Designing a minibinder for a Nematostella SET domain protein

The target is a SET domain-containing protein from Nematostella vectensis.

Target sequence: MDSDAIDIVTDNTSVPPSKSLKAVKKIKKGDFICDLWGNVNPIDRHTVQVSKDKHIMPEGKVKFTNHACSPTAEFEFKARDGVVAPEGKELSWHLVATRDINKGEEITFNYTLTEYEMDAPFECQCGAKQCLGRVQGFKHLTTEQQQEIMAKVSPAIKEIIKN

Starting minibinder, 68 residues: QPLTPAEREAVAFLRREAARLIATGLVRSPRDFSRKELQAWVNYYRDEHGGNRAMRERVAAEVLREFQ

Modelled complex:
Amino acid sequence: MDSDAIDIVTDNTSVPPSKSLKAVKKIKKGDFICDLWGNVNPIDRHTVQVSKDKHIMPEGKVKFTNHACSPTAEFEFKARDGVVAPEGKELSWHLVATRDINKGEEITFNYTLTEYEMDAPFECQCGAKQCLGRVQGFKHLTTEQQQEIMAKVSPAIKEIIKN
Amino acid sequence: QPLTPAEREAVAFLRREAARLIATGLVRSPRDFSRKELQAWVNYYRDEHGGNRAMRERVAAEVLREFQ
């Protein structure tokens, strides 16, 4: 389910047009943003990895949340209390704000915290000081990079690296 | 293997977008499209209309072949 503080924005100046998730009003640090819910699906460019062998194709606005190496959002790795997904759908984690987010700012999360090996690697243009450069998933991070984020990785990543 | 109906619709979409880009001057000729660029356009189509992972390669390859 999606907060009313976010909307999908299309940038028609890129070719092809690109999509992003943006704040349409102020979001405070720790505020709920959107739930991850949908069908279990083979890995694809929009799927989110939720266990070693399971991915969800999002049906909510999380589908269009882009990557940032210093993101405005992060997952809480649990379902929200009292929320039930539609019949036949799976409810998973949810995004919360890592800081105050002003209207017009982009909602982002760090894909390497959830995706072990990505379907569609790309060159990151987020501009962060410690930008990863190429985003390929946790597997392809250096040992040093992996150690830096180990406390924040998803249960899916923890399951995979445990052996 | 023949394209599925969904894949044929995606090919038609990409042909229309390519024609529009050429007409506006953003692209000089159909031969300017790379496979990677066509795959990006298929992903854009998939964001709007759905489609499976195989569509990315199959549709891009078909459109590229038609431009040669």

All structures and binding effects here are predicted rather than measured, so they may be mistaken.

Q: With the starting design as the template, what does W41→R do in the binder's second helix?

A: It is expected to give a weaker binder. The tryptophan rests against V15, P16 and P17 in a target loop, whereas the arginine design cannot be placed reliably on the target. Valine and proline offer a nonpolar surface, which probably suits a broad aromatic ring better than a flexible, charged side chain.

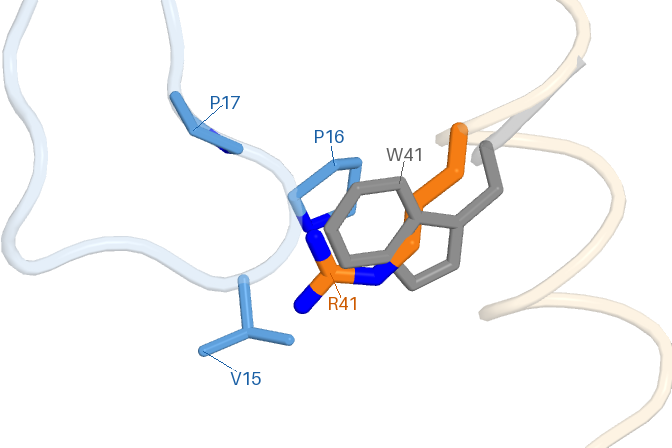
W41→R overlaid on the template near target V15, P16 and P17, with the old side chain gray, the new one orange and target residues blue. Dashes in these pictures mark polar contacts in a single prediction; the text counts only contacts that most of the models share.

Q: What about Y44→R, one turn along the same helix?

A: This design comes out behind in the prediction. Binder Y44 lies against target P16 and P17, and with arginine no convincing complex emerges. Aromatic rings often stack well on prolines, so losing that pairing is a plausible cause.

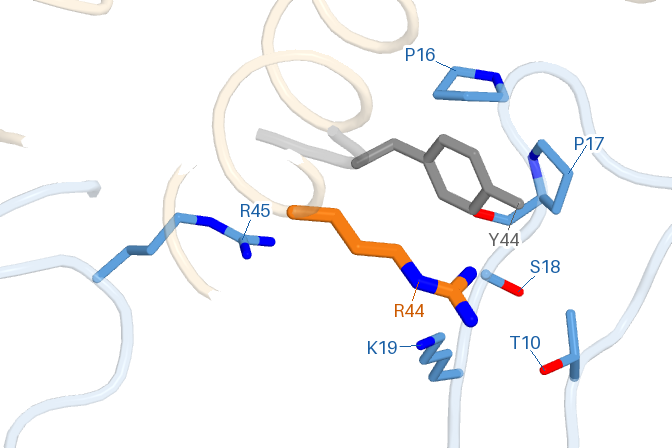
Y44→R overlaid on the template, with target residues including P16, P17, K19 and R45.

Q: How do A40→Y and Y44→F in the second helix fare together with R53→H in the third?

A: The result is a predicted loss. In the template, A40 touches target P16, Y44 covers both prolines, and R53 forms a salt bridge with target D119. The new design's position is uncertain. Added bulk, a missing hydroxyl or a lost charge could each matter, and their effects cannot be separated.

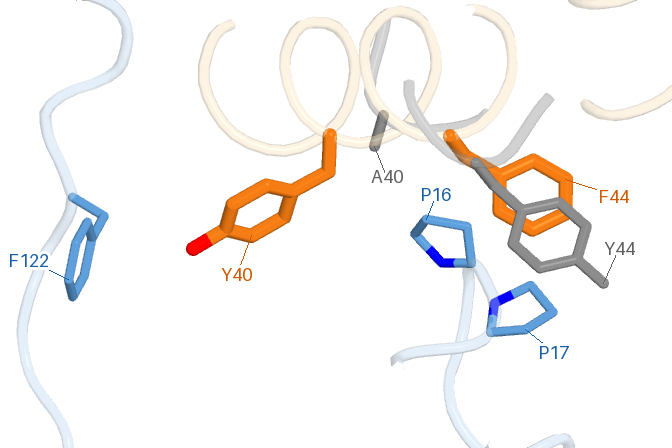
Y44→F and A40→Y with target P16, P17 and F122.

Q: What happens with D47→Q, which trades an acid for an amide in the second helix?

A: The modelled interface deteriorates. Binder D47 makes a salt bridge to target R45, hydrogen bonds to target H46, and sits against that histidine and target F64. The glutamine design has no dependable placement. Glutamine can still hydrogen bond, but it is longer and neutral, which probably suits this spot less well.

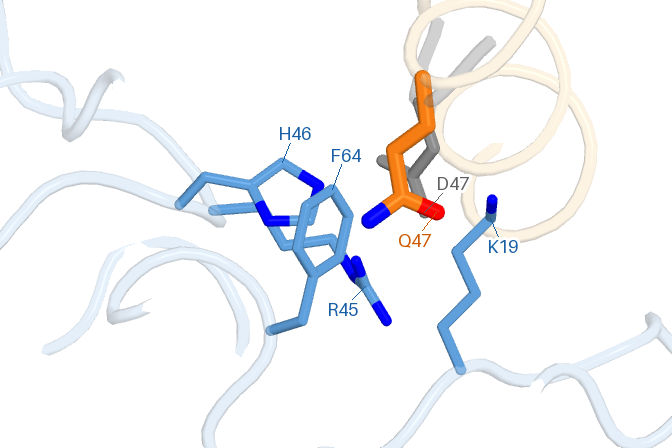
D47→Q with target K19, R45, H46 and F64.

Q: Does V42→L, a slightly larger nonpolar residue in the second helix, make a difference?

A: Yes, the design is expected to be a weaker binder. V42 has no consistent contact with the target, yet with leucine the prediction no longer settles on a clear binding arrangement. The contacts do not explain this.

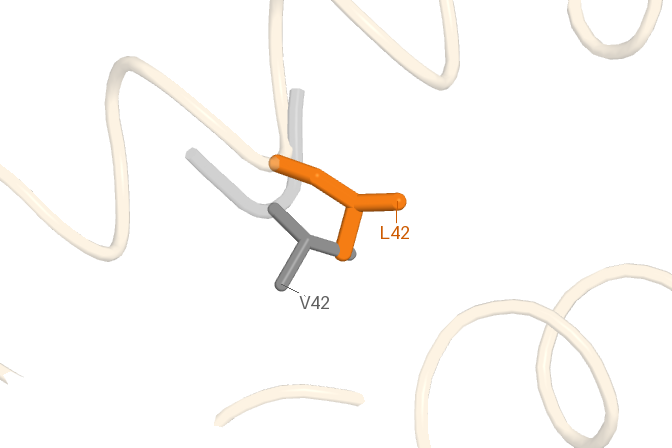
V42→L overlaid on the template, with no target residue close enough to draw.

Q: What is the effect of S34→A, early in the second helix?

A: It brings a predicted gain, and this design becomes the template. Neither serine nor alanine steadily touches the target. Alanine generally favors helices, so it may stabilize the one that presents W41, Y44 and D47, though that is only an inference.

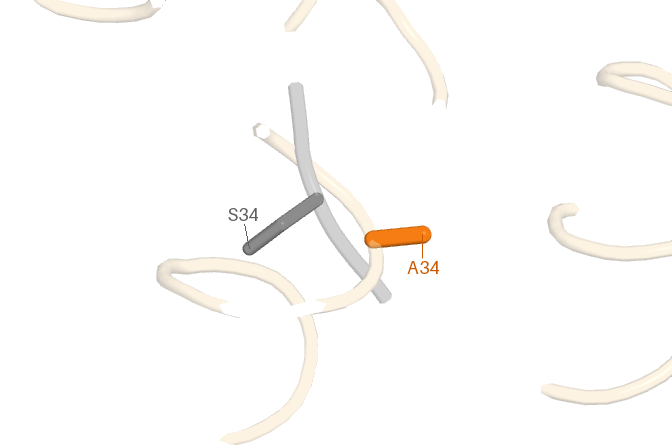
S34→A, with no target residue near enough to show.

Q: How does the charge reversal E48→K, late in the second helix, turn out?

A: It comes out far behind in the prediction. Binder E48 forms a salt bridge with K19 on a target strand, and the lysine design cannot be positioned with confidence. The likely reason is that an attraction gives way to two positive charges facing each other.

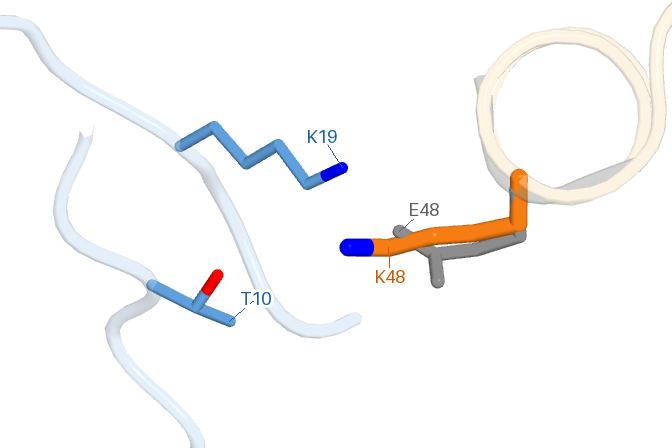
E48→K overlaid on the template near target T10 and K19.

Q: What follows from E37→Q, which removes a charge earlier in that helix?

A: The modelled interface improves, so Q37 joins A34 in the template. Both glutamate and glutamine only graze target V15 and P16, leaving no change in contacts to explain the result. A neutral amide may be easier to accommodate beside that nonpolar patch.

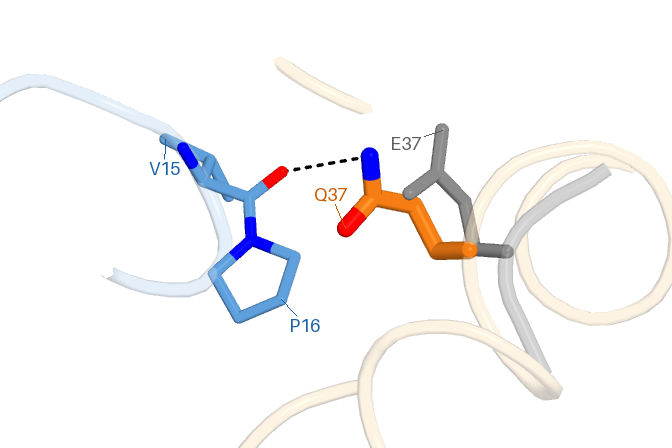
E37→Q beside target V15 and P16.

Q: What does N43→Y do in the middle of the second helix?

A: It gives a predicted loss. Binder N43 leans on target R45, and tyrosine keeps that contact while also reaching target A120. These contacts do not account for the loss, a reminder that touching more of the target need not help.

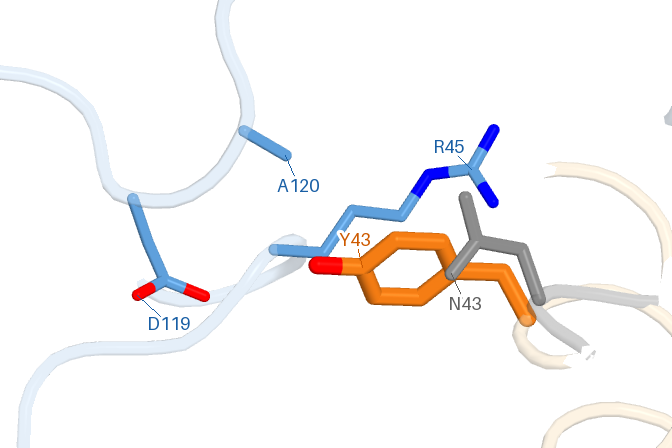
N43→Y with target R45, D119 and A120.

Q: How does the binder respond to a branched, nonpolar side chain, D47→I?

A: It is expected to be a much weaker binder. Isoleucine can reproduce neither the aspartate's salt bridge to target R45 nor its hydrogen bond to target H46, and no reliable complex is found. Although target F64 is nearby, this site appears to need polar chemistry.

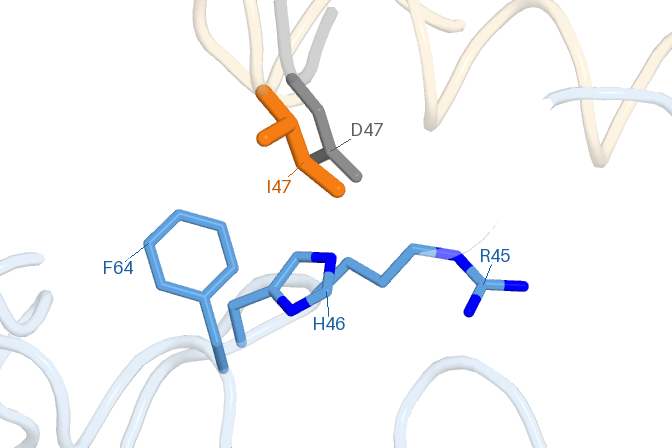
D47→I with target R45, H46 and F64.

Q: What about R46→T, at the neighboring binder position?

A: This design comes out ahead in the prediction, and T46 is carried forward. The arginine's salt bridge to target D44 disappears, and threonine makes no lasting target contact. Elsewhere, however, binder R56 now pairs with target D44, binder R53 hydrogen bonds to the backbone of target I43, and binder D47 settles against target H46. Removing one long side chain may let others fit better.

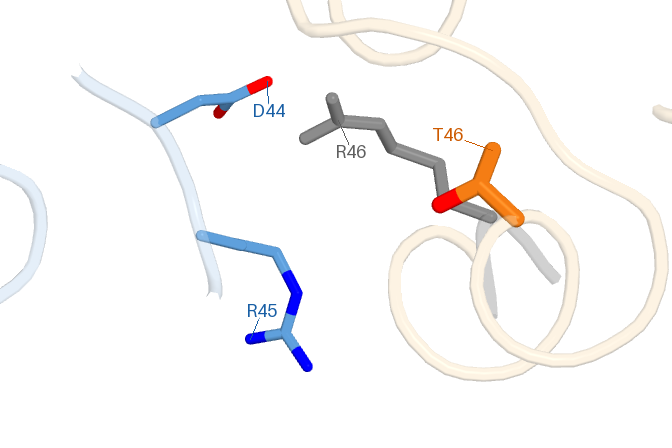
R46→T near target D44 and R45.

Q: What comes of combining A40→I, Y44→F and R53→K across the second and third helices?

A: The modelled interface deteriorates sharply. I40 still meets target P16, and F44 still meets both prolines. K53 retains the salt bridge to target D119 and the backbone hydrogen bond to target D44, and rests against D119, but lacks arginine's bond to the backbone of target I43. Binder W41 also loses touch with target P17. The fit may suffer in both regions, but no single substitution can be blamed.

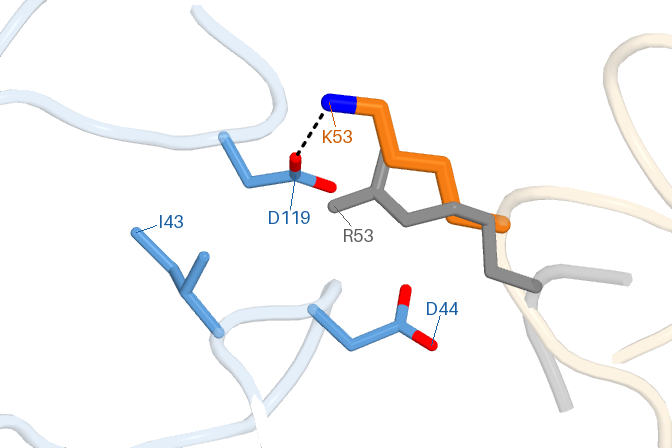
R53→K with target I43, D44 and D119.

Q: How does a design fare with L21→Q in the first helix, L26→Y in the following loop and Y44→M in the second helix?

A: It shows a large predicted loss. In the template, L21 lies against target V15, L26 brushes the same valine, and Y44 covers target P16 and P17. Where the new design would sit is unclear. All three substitutions alter the surface facing this nonpolar loop, so any or all could be responsible.

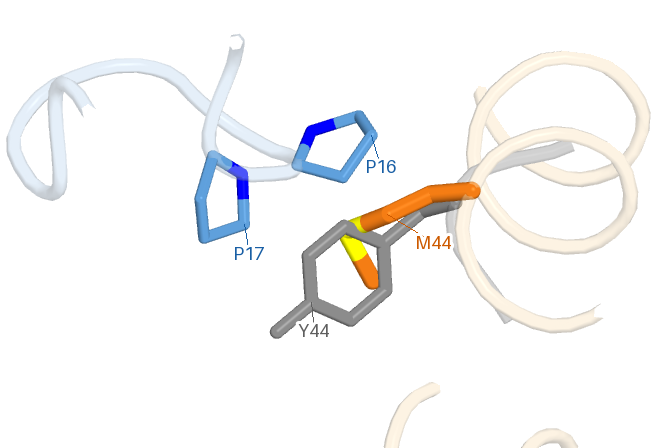
Y44→M overlaid on the template near target P16 and P17.

Q: What happens when D47→Y puts an aromatic ring in place of the acid?

A: The design falls far behind in the prediction. Tyrosine lies against target K19, H46 and F64, but the salt bridge to target R45 and the hydrogen bond to H46 are gone. Binder R53 loses its bond to the backbone of target I43, while binder R56 leaves R45 and pairs with target D119. The new contacts apparently cannot make up for the aspartate's polar ones.

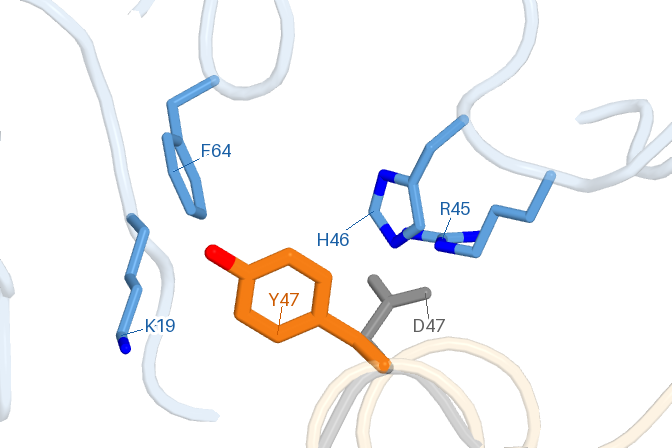
D47→Y with target K19, R45, H46 and F64, the template overlaid on the new complex.

Q: And with a small polar residue there, D47→S?

A: A much weaker binder is expected. Serine keeps the hydrogen bond to target H46 and touches target R45, but cannot form a salt bridge. Binder E48 also loses its pairing with target K19, and binder R53 cedes its salt bridge with target D119 to binder R56, moving its hydrogen bond from the backbone of target I43 to that of M118. Together with glutamine, isoleucine and tyrosine, serine suggests that the negative charge matters here.

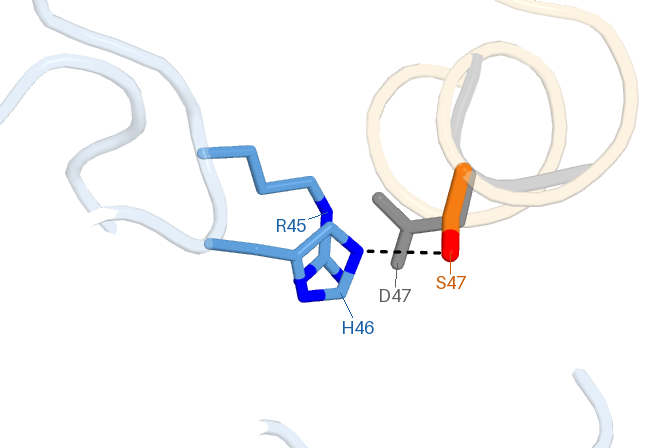
D47→S with target R45 and H46, the template overlaid on the new complex.

Q: What does W41→V, an exchange of one hydrophobic residue for another, do?

A: It causes a large predicted loss. Tryptophan spans target V15, P16 and P17, and the valine design finds no well-defined position. Since arginine also lost here, the position probably needs a large, flat surface as well as nonpolar character.

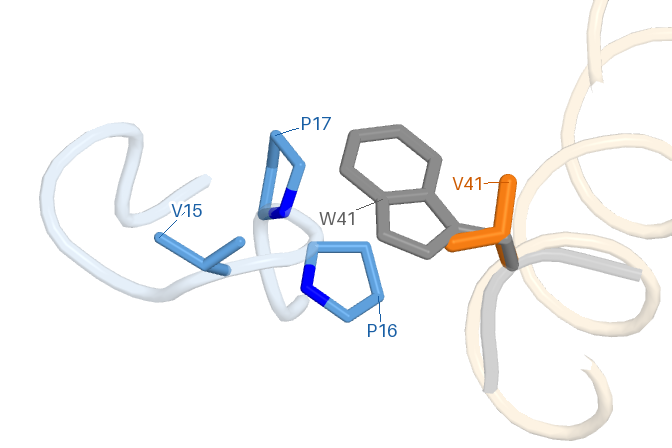
W41→V overlaid on the template near target V15, P16 and P17.

Q: How does A54→E, which adds a charge to the third helix, turn out?

A: The prediction is essentially unchanged, and the template keeps A54. Neither residue has a steady partner on the target, which fits the lack of an effect.

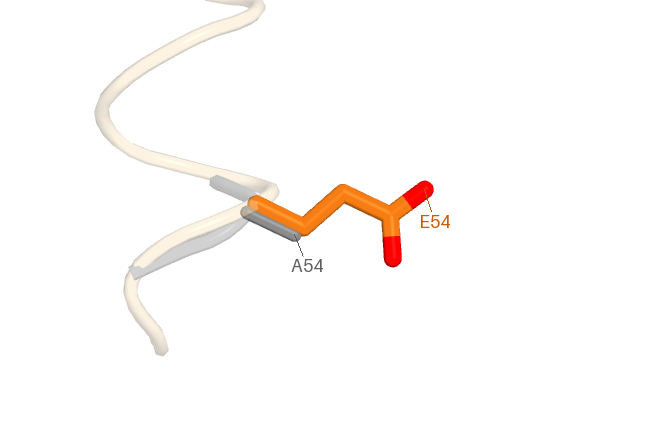
A54→E, with no target residue close enough to appear.

Q: What results from V42→L and N43→F in the second helix, along with A60→K in the third?

A: The design is expected to be a stronger binder, and all three substitutions enter the template. F43 keeps the asparagine's contact with target R45 and adds target A120, while binder positions 42 and 60 make no persistent contact before or after. Binder L26 now rests on target V15. Binder R56 moves away from the like charge of R45, and binder R53 gives up its bond to the backbone of target I43.

It is tempting to credit the phenylalanine, but tyrosine reached the same residues and came out behind, as did V42→L alone, both on earlier templates. The predicted gain can only be assigned to the combination.

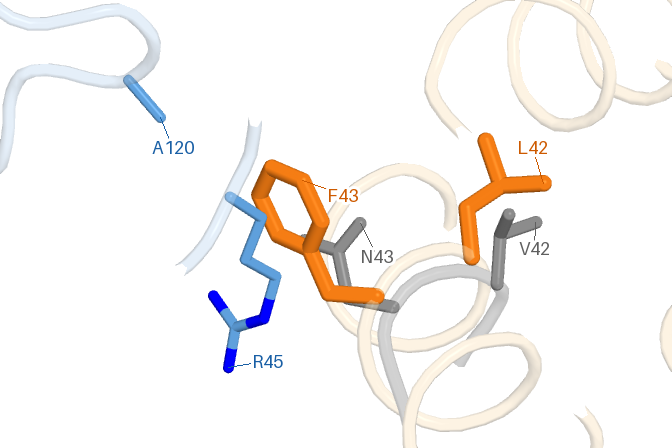
N43→F and V42→L with target R45 and A120.

Q: What is the effect of F43→K on this template?

A: The modelled interface deteriorates greatly, so F43 stays. Lysine still touches target R45, but brings a positive charge close to it and no longer reaches target A120. Binder R56 also ends up near R45, binder D47 no longer rests against target H46, and binder R53 loses its backbone hydrogen bond to target D44. Repulsion around the target's arginine is a likely cause.

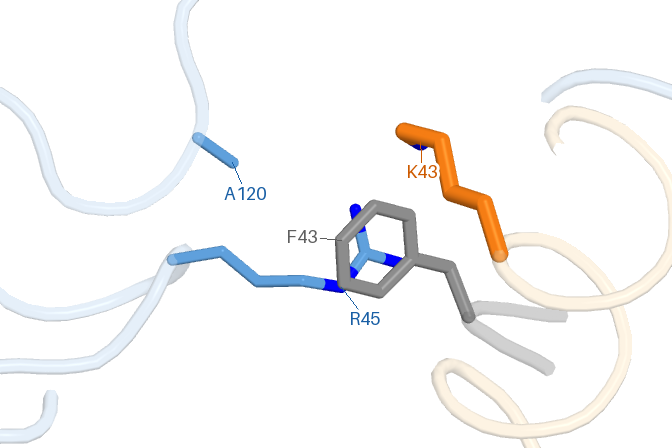
F43→K with target R45 and A120.

The best design overall carries S34→A, E37→Q, V42→L, N43→F, R46→T and A60→K. It comes out far ahead of the starting design in the prediction, and its interface is modelled with confidence.

Final sequence: QPLTPAEREAVAFLRREAARLIATGLVRSPRDFARKQLQAWLFYYTDEHGGNRAMRERVKAEVLREFQ

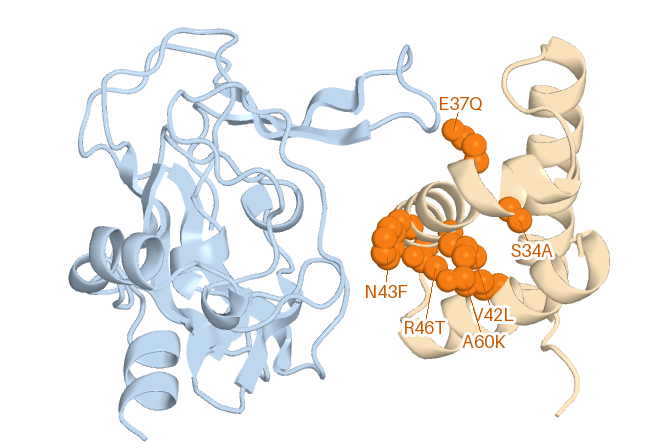
The whole final complex, with the target pale blue, the binder pale orange and side chains that differ from the start as orange spheres.

The predictions favor a binder that covers the target's V15, P16 and P17 with nonpolar side chains. Binder W41 and Y44 supply broad aromatic rings, bordered by L21, L26 and the small A40. They also favor matched charges: binder D47 against target R45 and H46, binder E48 against target K19, and binder R53 and R56 against target D119 and D44, respectively. The evidence is firmest for D47, where every replacement tried is a predicted loss, while neither arginine is tested alone.

Around this core, the predictions favor alanine at binder position 34, neutral glutamine at 37 and threonine over arginine at 46. Phenylalanine at 43, lying against target R45 and A120, is supported only in company with L42 and K60. They argue against shrinking W41, replacing W41 or Y44 with arginine, removing the charge of D47, or placing lysine at binder positions 43 or 48, where it would face a positive charge on the target.